# Minibinder mutations against muconolactone delta-isomerase

The starting design was a 94-residue minibinder that sat with its third and fourth helices against a helix and neighbouring strand of its target, muconolactone delta-isomerase from Pseudomonas. All structures and outcomes here were computed rather than measured, with each mutation judged by how a predictive model rated the interface.

Target sequence: MTFQRRSNSKPRFTVMRSFAIALTATLTFSLANAAFAAQQLPKVPTTKIIAIGSLTPTATPDAVSAVLPEEVRETVKLSLAGKIEQWNVRTDKSGVVFVLNVTDVSEARDMFAKMPLDKAGLMTFEFIPVGPLSPLALLLDQPAH

Starting design: SGFFRRLLDRAETKEEFLRIAERIFSEYLPRFERDDDLAADFVLAVAGFALENFASVRAVERYLQKFLRGVPEGNAEEKPRYFREFVRGLAEGN

A model of the two together, with the target as the first chain:
């Protein structure tokens, strides 16, 4: 009879509900503040595009190996044309990451659609336009005198 | 195409490789600037020769990427220096 105080878990459950509500309100407030801060930051031009390549579900090692020498040659051609800032293989899964010197996502998409792996249906790309690190300007807004 | 590779294959030492590679680059640079296939063939022939004879994959990747990043930004006076750094990096990188 003495452990209606395990029902004191009910106060803990009630406290957890109040804590969850407080966390939700805090997150909502934080999201509103982030949206307000984002409106105050200067908009930036796109200066690079990140291209993230992943093998398709139909890609086999043999199919990729058959195409890969031509893919490397075409990548070198793009790099010599100044289109590629950097390119590396992924270590989290089979794929590649490029930093591109193009500023139009449709240009990047068209450029990679002509590549041997993409034409063979062995690779797909996600393109992420990026620009200057505009928050650095906030250092100039600090009235340090 | 094996044209540049056949020229490089005349090298028996790293010093001969450097001399031949730098000569080809100097002689063909105007052609490379107008012909992406020819330029890519040469760059890959250089990298392939180094891989087969004295360079590690890591060294080739490092120096190839450095070269490819530098050349499009370089003026005509800088490009021979960038290429020299590339081939010397390959020869000395192991």
């Amino acid at each position: 009879m003495t452990f209606q105080r395990r029902s004191n878990s009910k106060p803990r459950f009630t406290v957890m509900r109040s804590f969850a509500i407080a966390l939700t309100a805090t997150l909502t407030f934080s999201l509103a503040n982030a949206a307000f801060a984002a409106q105050q930051l200067p908009k930036v031009p796109t200066t690079k595009i990140i291209a993230i390549g992943s093998l398709t579900p139909t890609a086999t090692p043999d199919a990729v190996s058959a195409v890969l020498p031509e893919e490397v040659r075409e990548t070198v051609k793009l790099s010599l044309a100044g289109k590629i800032e950097q390119w590396n293989v992924r270590t989290d899964k089979s794929g590649v990451v490029f930093v591109l010197n193009v500023t139009d996502v449709s240009e990047a998409r068209d450029m990679f659609a002509k590549m041997p792996l993409d034409k063979a249906g062995l690779m797909t790309f996600e393109f992420i336009p990026v620009g200057p690190l505009s928050p650095l300007a906030l250092l100039l807004d600090q009235p340090a005198h | 195409s094996g044209f540049f590779r056949r020229l490089l294959d005349r090298a028996e030492t790293k010093e001969e490789f450097l001399r031949i590679a730098e000569r080809i680059f100097s002689e063909y640079l105007p052609r490379f600037e107008r012909d992406d296939d020819l330029a890519a063939d040469f760059v890959l022939a250089v990298a392939g020769f180094a891989l087969e004879n004295f360079a590690s994959v890591r060294a080739v990747e490092r120096y190839l990427q450095k070269f490819l990043r530098g050349v499009p930004e370089g003026n005509a006076e800088e490009k021979p220096r960038y290429f020299r750094e590339f081939v010397r990096g390959l020869a000395e990188g192991n």

On binder helix 3, D36, D37 and A40 gathered around target K77, while D41 formed a salt bridge with target R73 and L44 leaned on the same arginine. On helix 4, L68 rested against target V76, S79 and L80, P72 met target L80 and G82, and Q65 lay against target W87 and hydrogen-bonded to its backbone. Each candidate was made from, and compared with, the parent sequence, meaning the best design up to that point. Mutated positions always belong to the binder.

1. D to G at position 37 came out ahead in the prediction and was carried forward. The aspartate had formed a salt bridge with target K77 but also lay near the negative charge of target E74. Glycine instead made a backbone hydrogen bond to target R73. Binder A40 moved from target K77 to V76, and binder L44 gained target V72 and V76. Relief of charge repulsion and closer nonpolar packing probably outweighed the lost salt bridge.

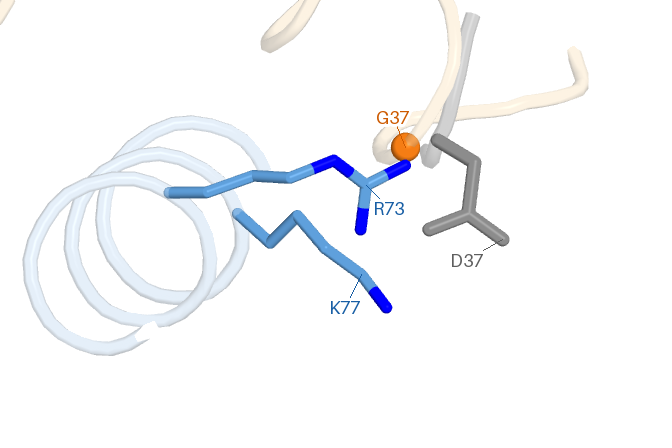
D to G at position 37 beside target R73 and K77, with the old side chain in gray, the new residue in orange and the target's residues in blue. Only one of the repeated predictions is pictured each time, with dashes for its possible hydrogen bonds; the description keeps to bonds found in a majority of the models.

2. Q to L at position 65 ranked about level with the parent sequence, which was retained. Leucine gave up the hydrogen bond to the backbone of target W87 and lay against that residue in a shifted pose. Nonpolar contact may have made up for the polar one.

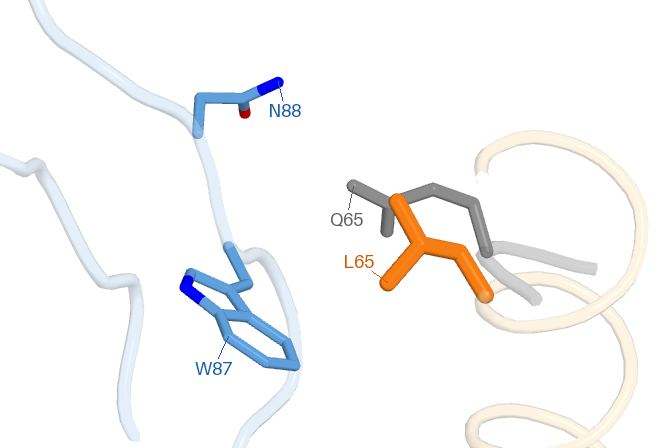
Q to L at position 65, with target W87 and N88.

3. D to L at position 41, together with L to F at position 44, ranked far lower. In the parent sequence, D41 paired with target R73 and L44 fitted against target V72, R73 and V76. The candidate could not be placed reliably on the target. Losing the charge pair, adding a bulky ring, or both could have been responsible.

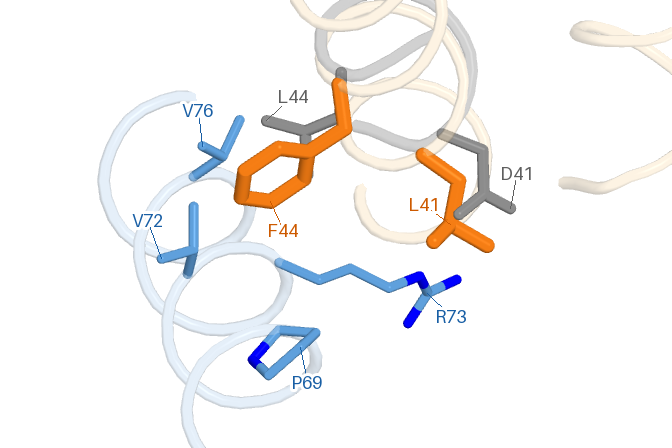
D to L at position 41 and L to F at position 44, laid onto the parent's pose near target P69, V72, R73 and V76.

4. F to W at position 67 and P to E at position 72 were jointly predicted to destabilize the complex greatly. F67 had made no consistent target contact, whereas P72 had touched the target loop at G82. The new binding arrangement was too uncertain to interpret, so neither the larger ring nor the added charge could be singled out.

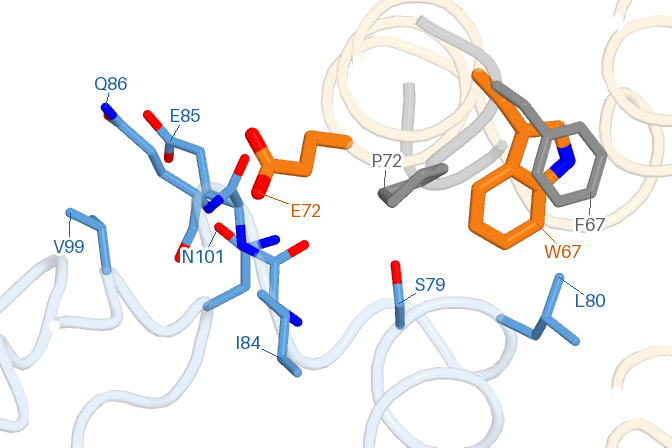
F to W at position 67 and P to E at position 72, overlaid on the parent's pose near target S79, L80 and E85.

5. With A to R at position 39, the candidate fell far behind in the prediction. The alanine had only grazed target L80, and with arginine no dependable pose emerged. A long, charged side chain may have been hard to accommodate beside that nonpolar residue.

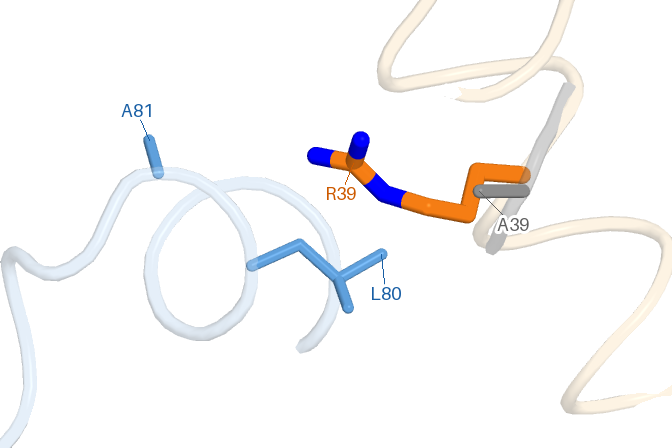
A to R at position 39, laid onto the parent's pose beside target L80 and A81.

6. E to R at position 73 was predicted to stabilize the complex and joined the parent sequence. The glutamate had lacked a regular partner on the target, but the arginine formed a salt bridge with target E85. Reversing the charge apparently let this helix 4 position make use of an acidic residue on the target strand.

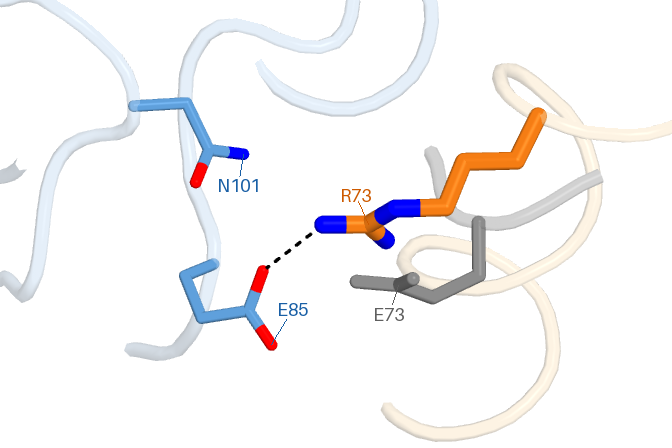
E to R at binder position 73, with target E85 and N101.

7. Combining A to Y at position 40 with L to D at position 44 gave a much lower-ranking candidate. Both original residues had touched target V76, and L44 had also reached target V72 and R73. The prediction settled on no clear placement. Tyrosine may have crowded the patch, and aspartate is costly to bury against valines, but their effects were not separated.

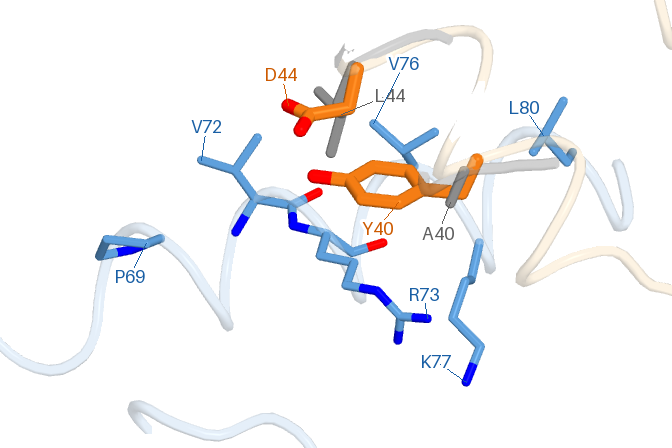
A to Y at position 40 and L to D at position 44, overlaid on the parent's pose near target V72, R73, V76 and K77.

8. L to N at position 68 came out far behind in the prediction. Leucine had covered target V76, S79 and L80, whereas asparagine hydrogen-bonded to S79. The pose shifted, with binder L44 losing target V76 and binder P72 losing target L80 and G82. New contacts from binder V43, F67 and K79 did not compensate, suggesting that the leucine's nonpolar bulk helped seat both helices.

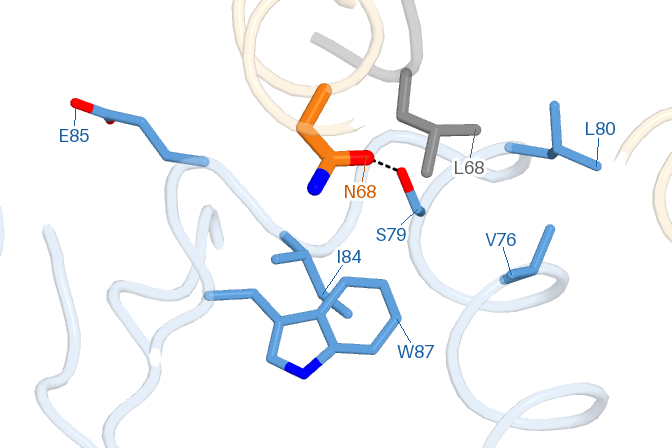
L to N at position 68, with target V76, S79 and L80 among the residues shown.

9. Q to F at position 65 ranked lower. The ring lay against target W87 in place of the backbone hydrogen bond, and binder F67 picked up target L80. Leucine had lost the same bond without a clear penalty, so the size or shape of phenylalanine was the likelier cause.

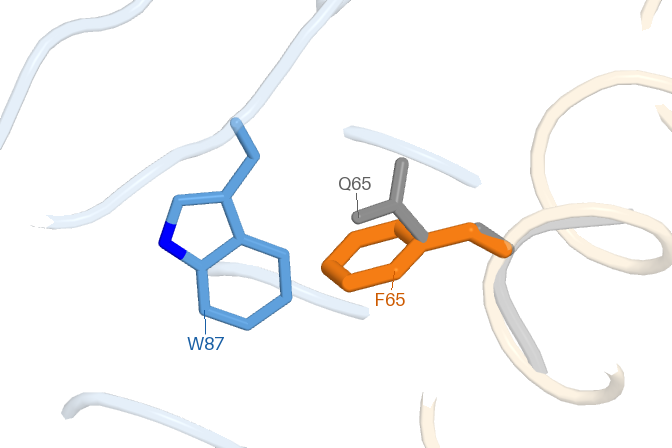
Q to F at position 65 beside target W87, with the old binder laid onto the new pose.

10. D to L at position 36, paired with E to S at position 61, ranked higher, and both mutations entered the parent sequence. The pose shifted, and position 36 exchanged target K77 for L80 and A81, nonpolar partners well suited to leucine. E61 had only brushed target N88, and serine kept no consistent contact. The new packing was a plausible explanation, although neither mutation was tried alone.

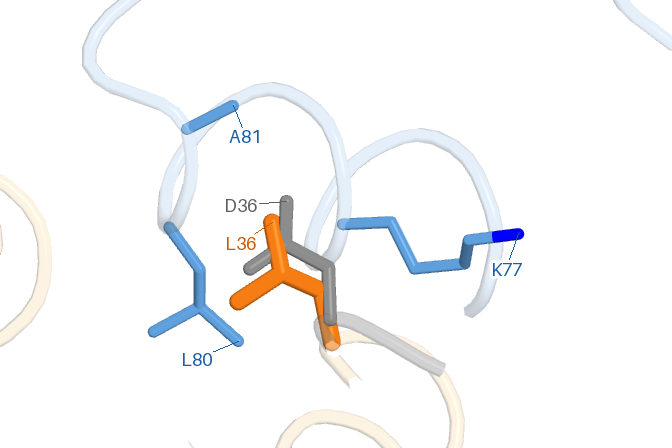
D to L at position 36, with target K77, L80 and A81.

11. A to L at position 40 was predicted to destabilize the complex severely. Alanine had touched target V76, while leucine spread across target R73, V76, K77 and L80. The binder shifted, however: its L44 lost target V72 and V76, and its L36 traded target A81 for K77. The larger side chain seemed to act as a wedge, gaining contacts at its neighbours' expense.

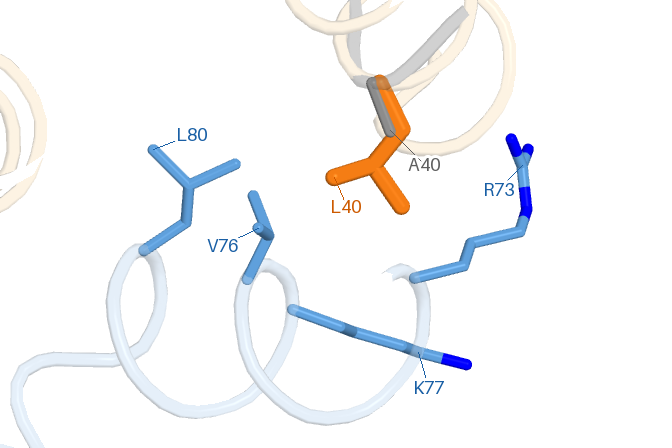
A to L at position 40 near target R73, V76, K77 and L80, with the old binder laid onto the new pose.

12. P to K at position 72 came out behind in the prediction. Lysine kept the contact with target G82 and formed a salt bridge with target E85, but lost proline's contact with target L80. Since binder R73 already paired with E85 in the parent sequence, another positive charge may have added too little to repay that loss.

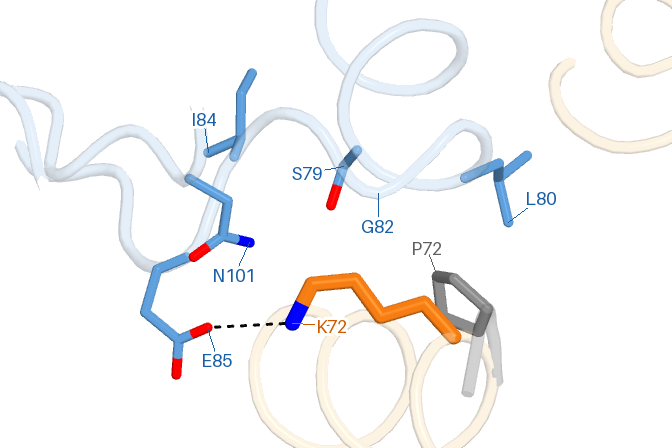
P to K at position 72, with target L80, G82, E85 and their neighbours.

13. L to F at position 44, this time alone, ranked much lower. Phenylalanine kept target V72 and R73 and reached target P69, but no longer met target V76. Binder V43 took up contact with V76, and binder A40 gained target K77. The rigid ring probably fitted the valine patch less well than leucine's branched side chain.

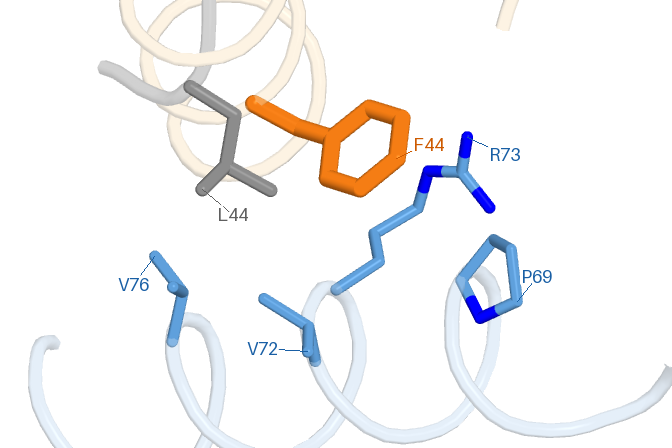
L to F at position 44, with target P69, V72, R73 and V76.

14. L to N at position 44 left the candidate far behind in the prediction. Leucine's contacts with target V72, R73 and V76 gave way to an uncertain placement of the whole binder. Asparagine is roughly similar in shape but polar, which suggested that this position needed nonpolar character as well as a suitable size.

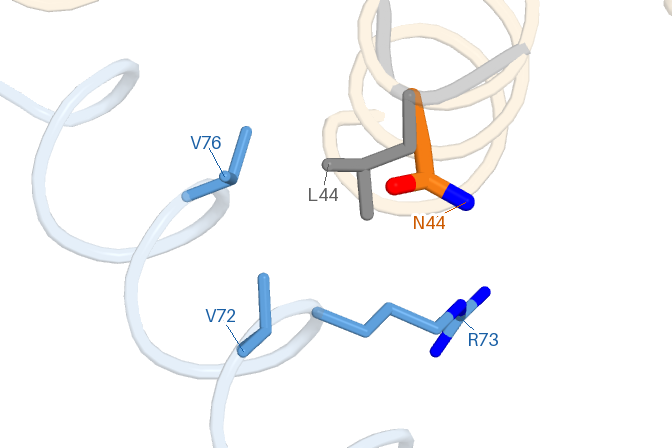
L to N at position 44, laid onto the parent's pose beside target V72, R73 and V76.

15. R to Q at position 69 made little difference to the ranking and was not kept. Arginine had rested against target E85, whereas glutamine hydrogen-bonded to that residue's backbone, and binder Q65 gained contact with target Q86. The old and new interactions appeared to be of similar worth.

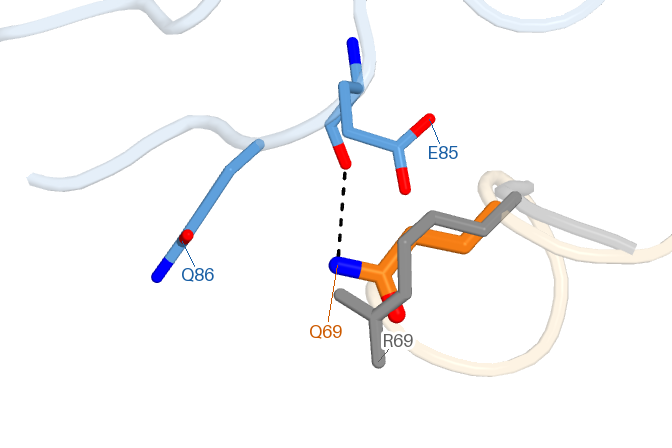
R to Q at position 69, with target E85 and Q86.

16. Q to I at position 65 came out about even in the prediction, so glutamine stayed. Isoleucine remained against target W87 without the backbone hydrogen bond, and binder L68 now reached W87 too. As with leucine at position 65, a medium-sized aliphatic side chain seemed an adequate substitute.

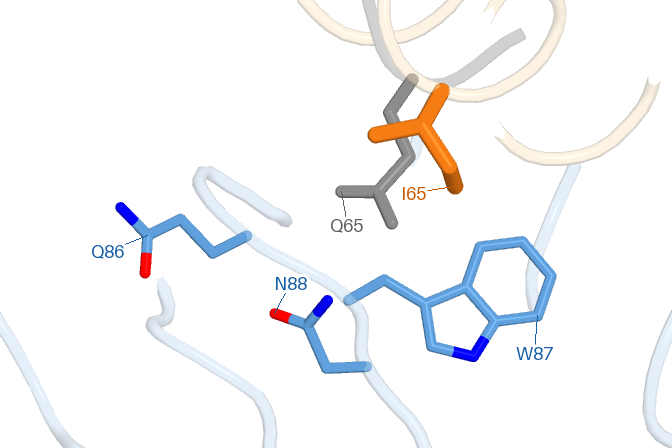
Q to I at position 65, with target Q86, W87 and N88.

17. G to A at position 37 ranked about the same, leaving the parent sequence unchanged. Alanine touched target K77, while glycine's backbone hydrogen bond to target R73 was no longer seen. This suggested that the earlier gain here owed more to removing aspartate than to anything unique about glycine.

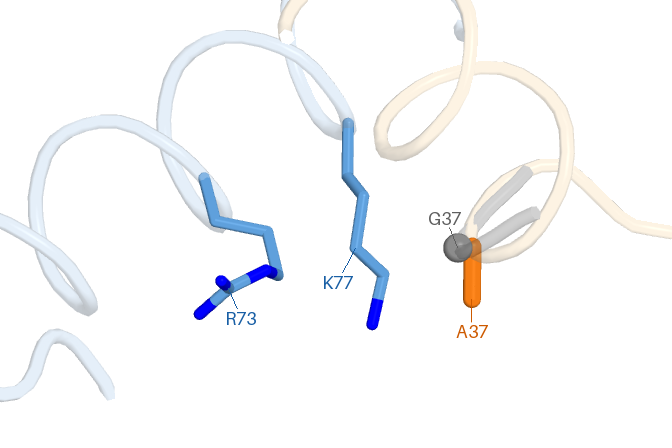
G to A at position 37, with target R73 and K77.

18. D to L at position 41, on its own, was predicted to destabilize the complex greatly. Leucine could not form the salt bridge with target R73, and no trustworthy pose was found. That charge pair was probably an important anchor for helix 3.

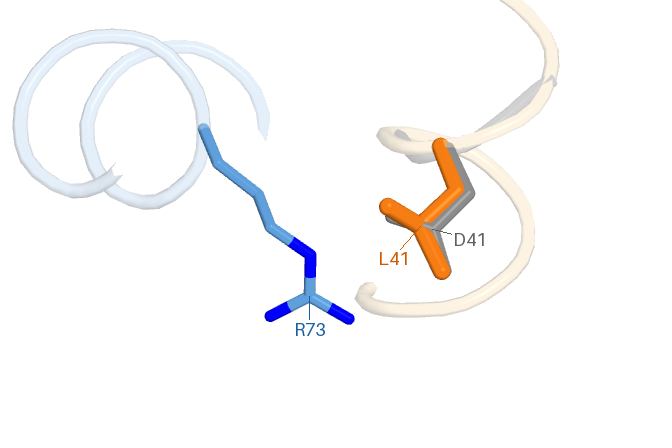
D to L at position 41, laid onto the parent's pose beside target R73.

The best design overall was candidate 10, which ranked far higher than the start and had a confidently predicted interface. It carried D to L at position 36, D to G at position 37, E to S at position 61 and E to R at position 73.

Final design: SGFFRRLLDRAETKEEFLRIAERIFSEYLPRFERDLGLAADFVLAVAGFALENFASVRAVSRYLQKFLRGVPRGNAEEKPRYFREFVRGLAEGN

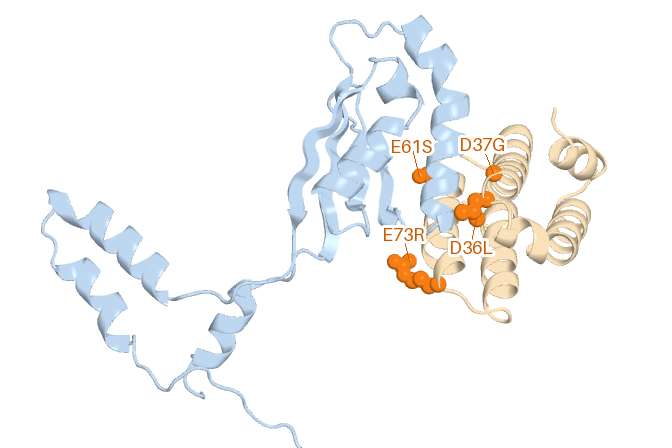
The final complex, with the target in pale blue, the binder in pale orange and the side chains that differ from the start as orange spheres.

Against this target, the predictions favored closely fitted nonpolar side chains along the target helix: binder L44 on target V72, R73 and V76, binder L68 on target V76, S79 and L80, and binder P72 on target L80 and G82. Binder L36 extended that surface to target A81, though its benefit was seen only alongside S61. Small residues were favored where helix 3 ran close to the target, with alanine at position 40 and glycine or alanine at 37. Around this core, the predictions favored complementary charges, with binder D41 facing target R73 and binder R73 facing target E85. Position 65 accepted glutamine, leucine or isoleucine, and position 69 arginine or glutamine.

The predictions disfavored polar replacements for the leucines at 44 and 68, loss of the acid at 41, phenylalanine at 44 or 65, bulky residues at 39 or 40, and lysine at 72. In these models, a new contact was generally a poor trade when it cost existing packing on target V72, V76 or L80.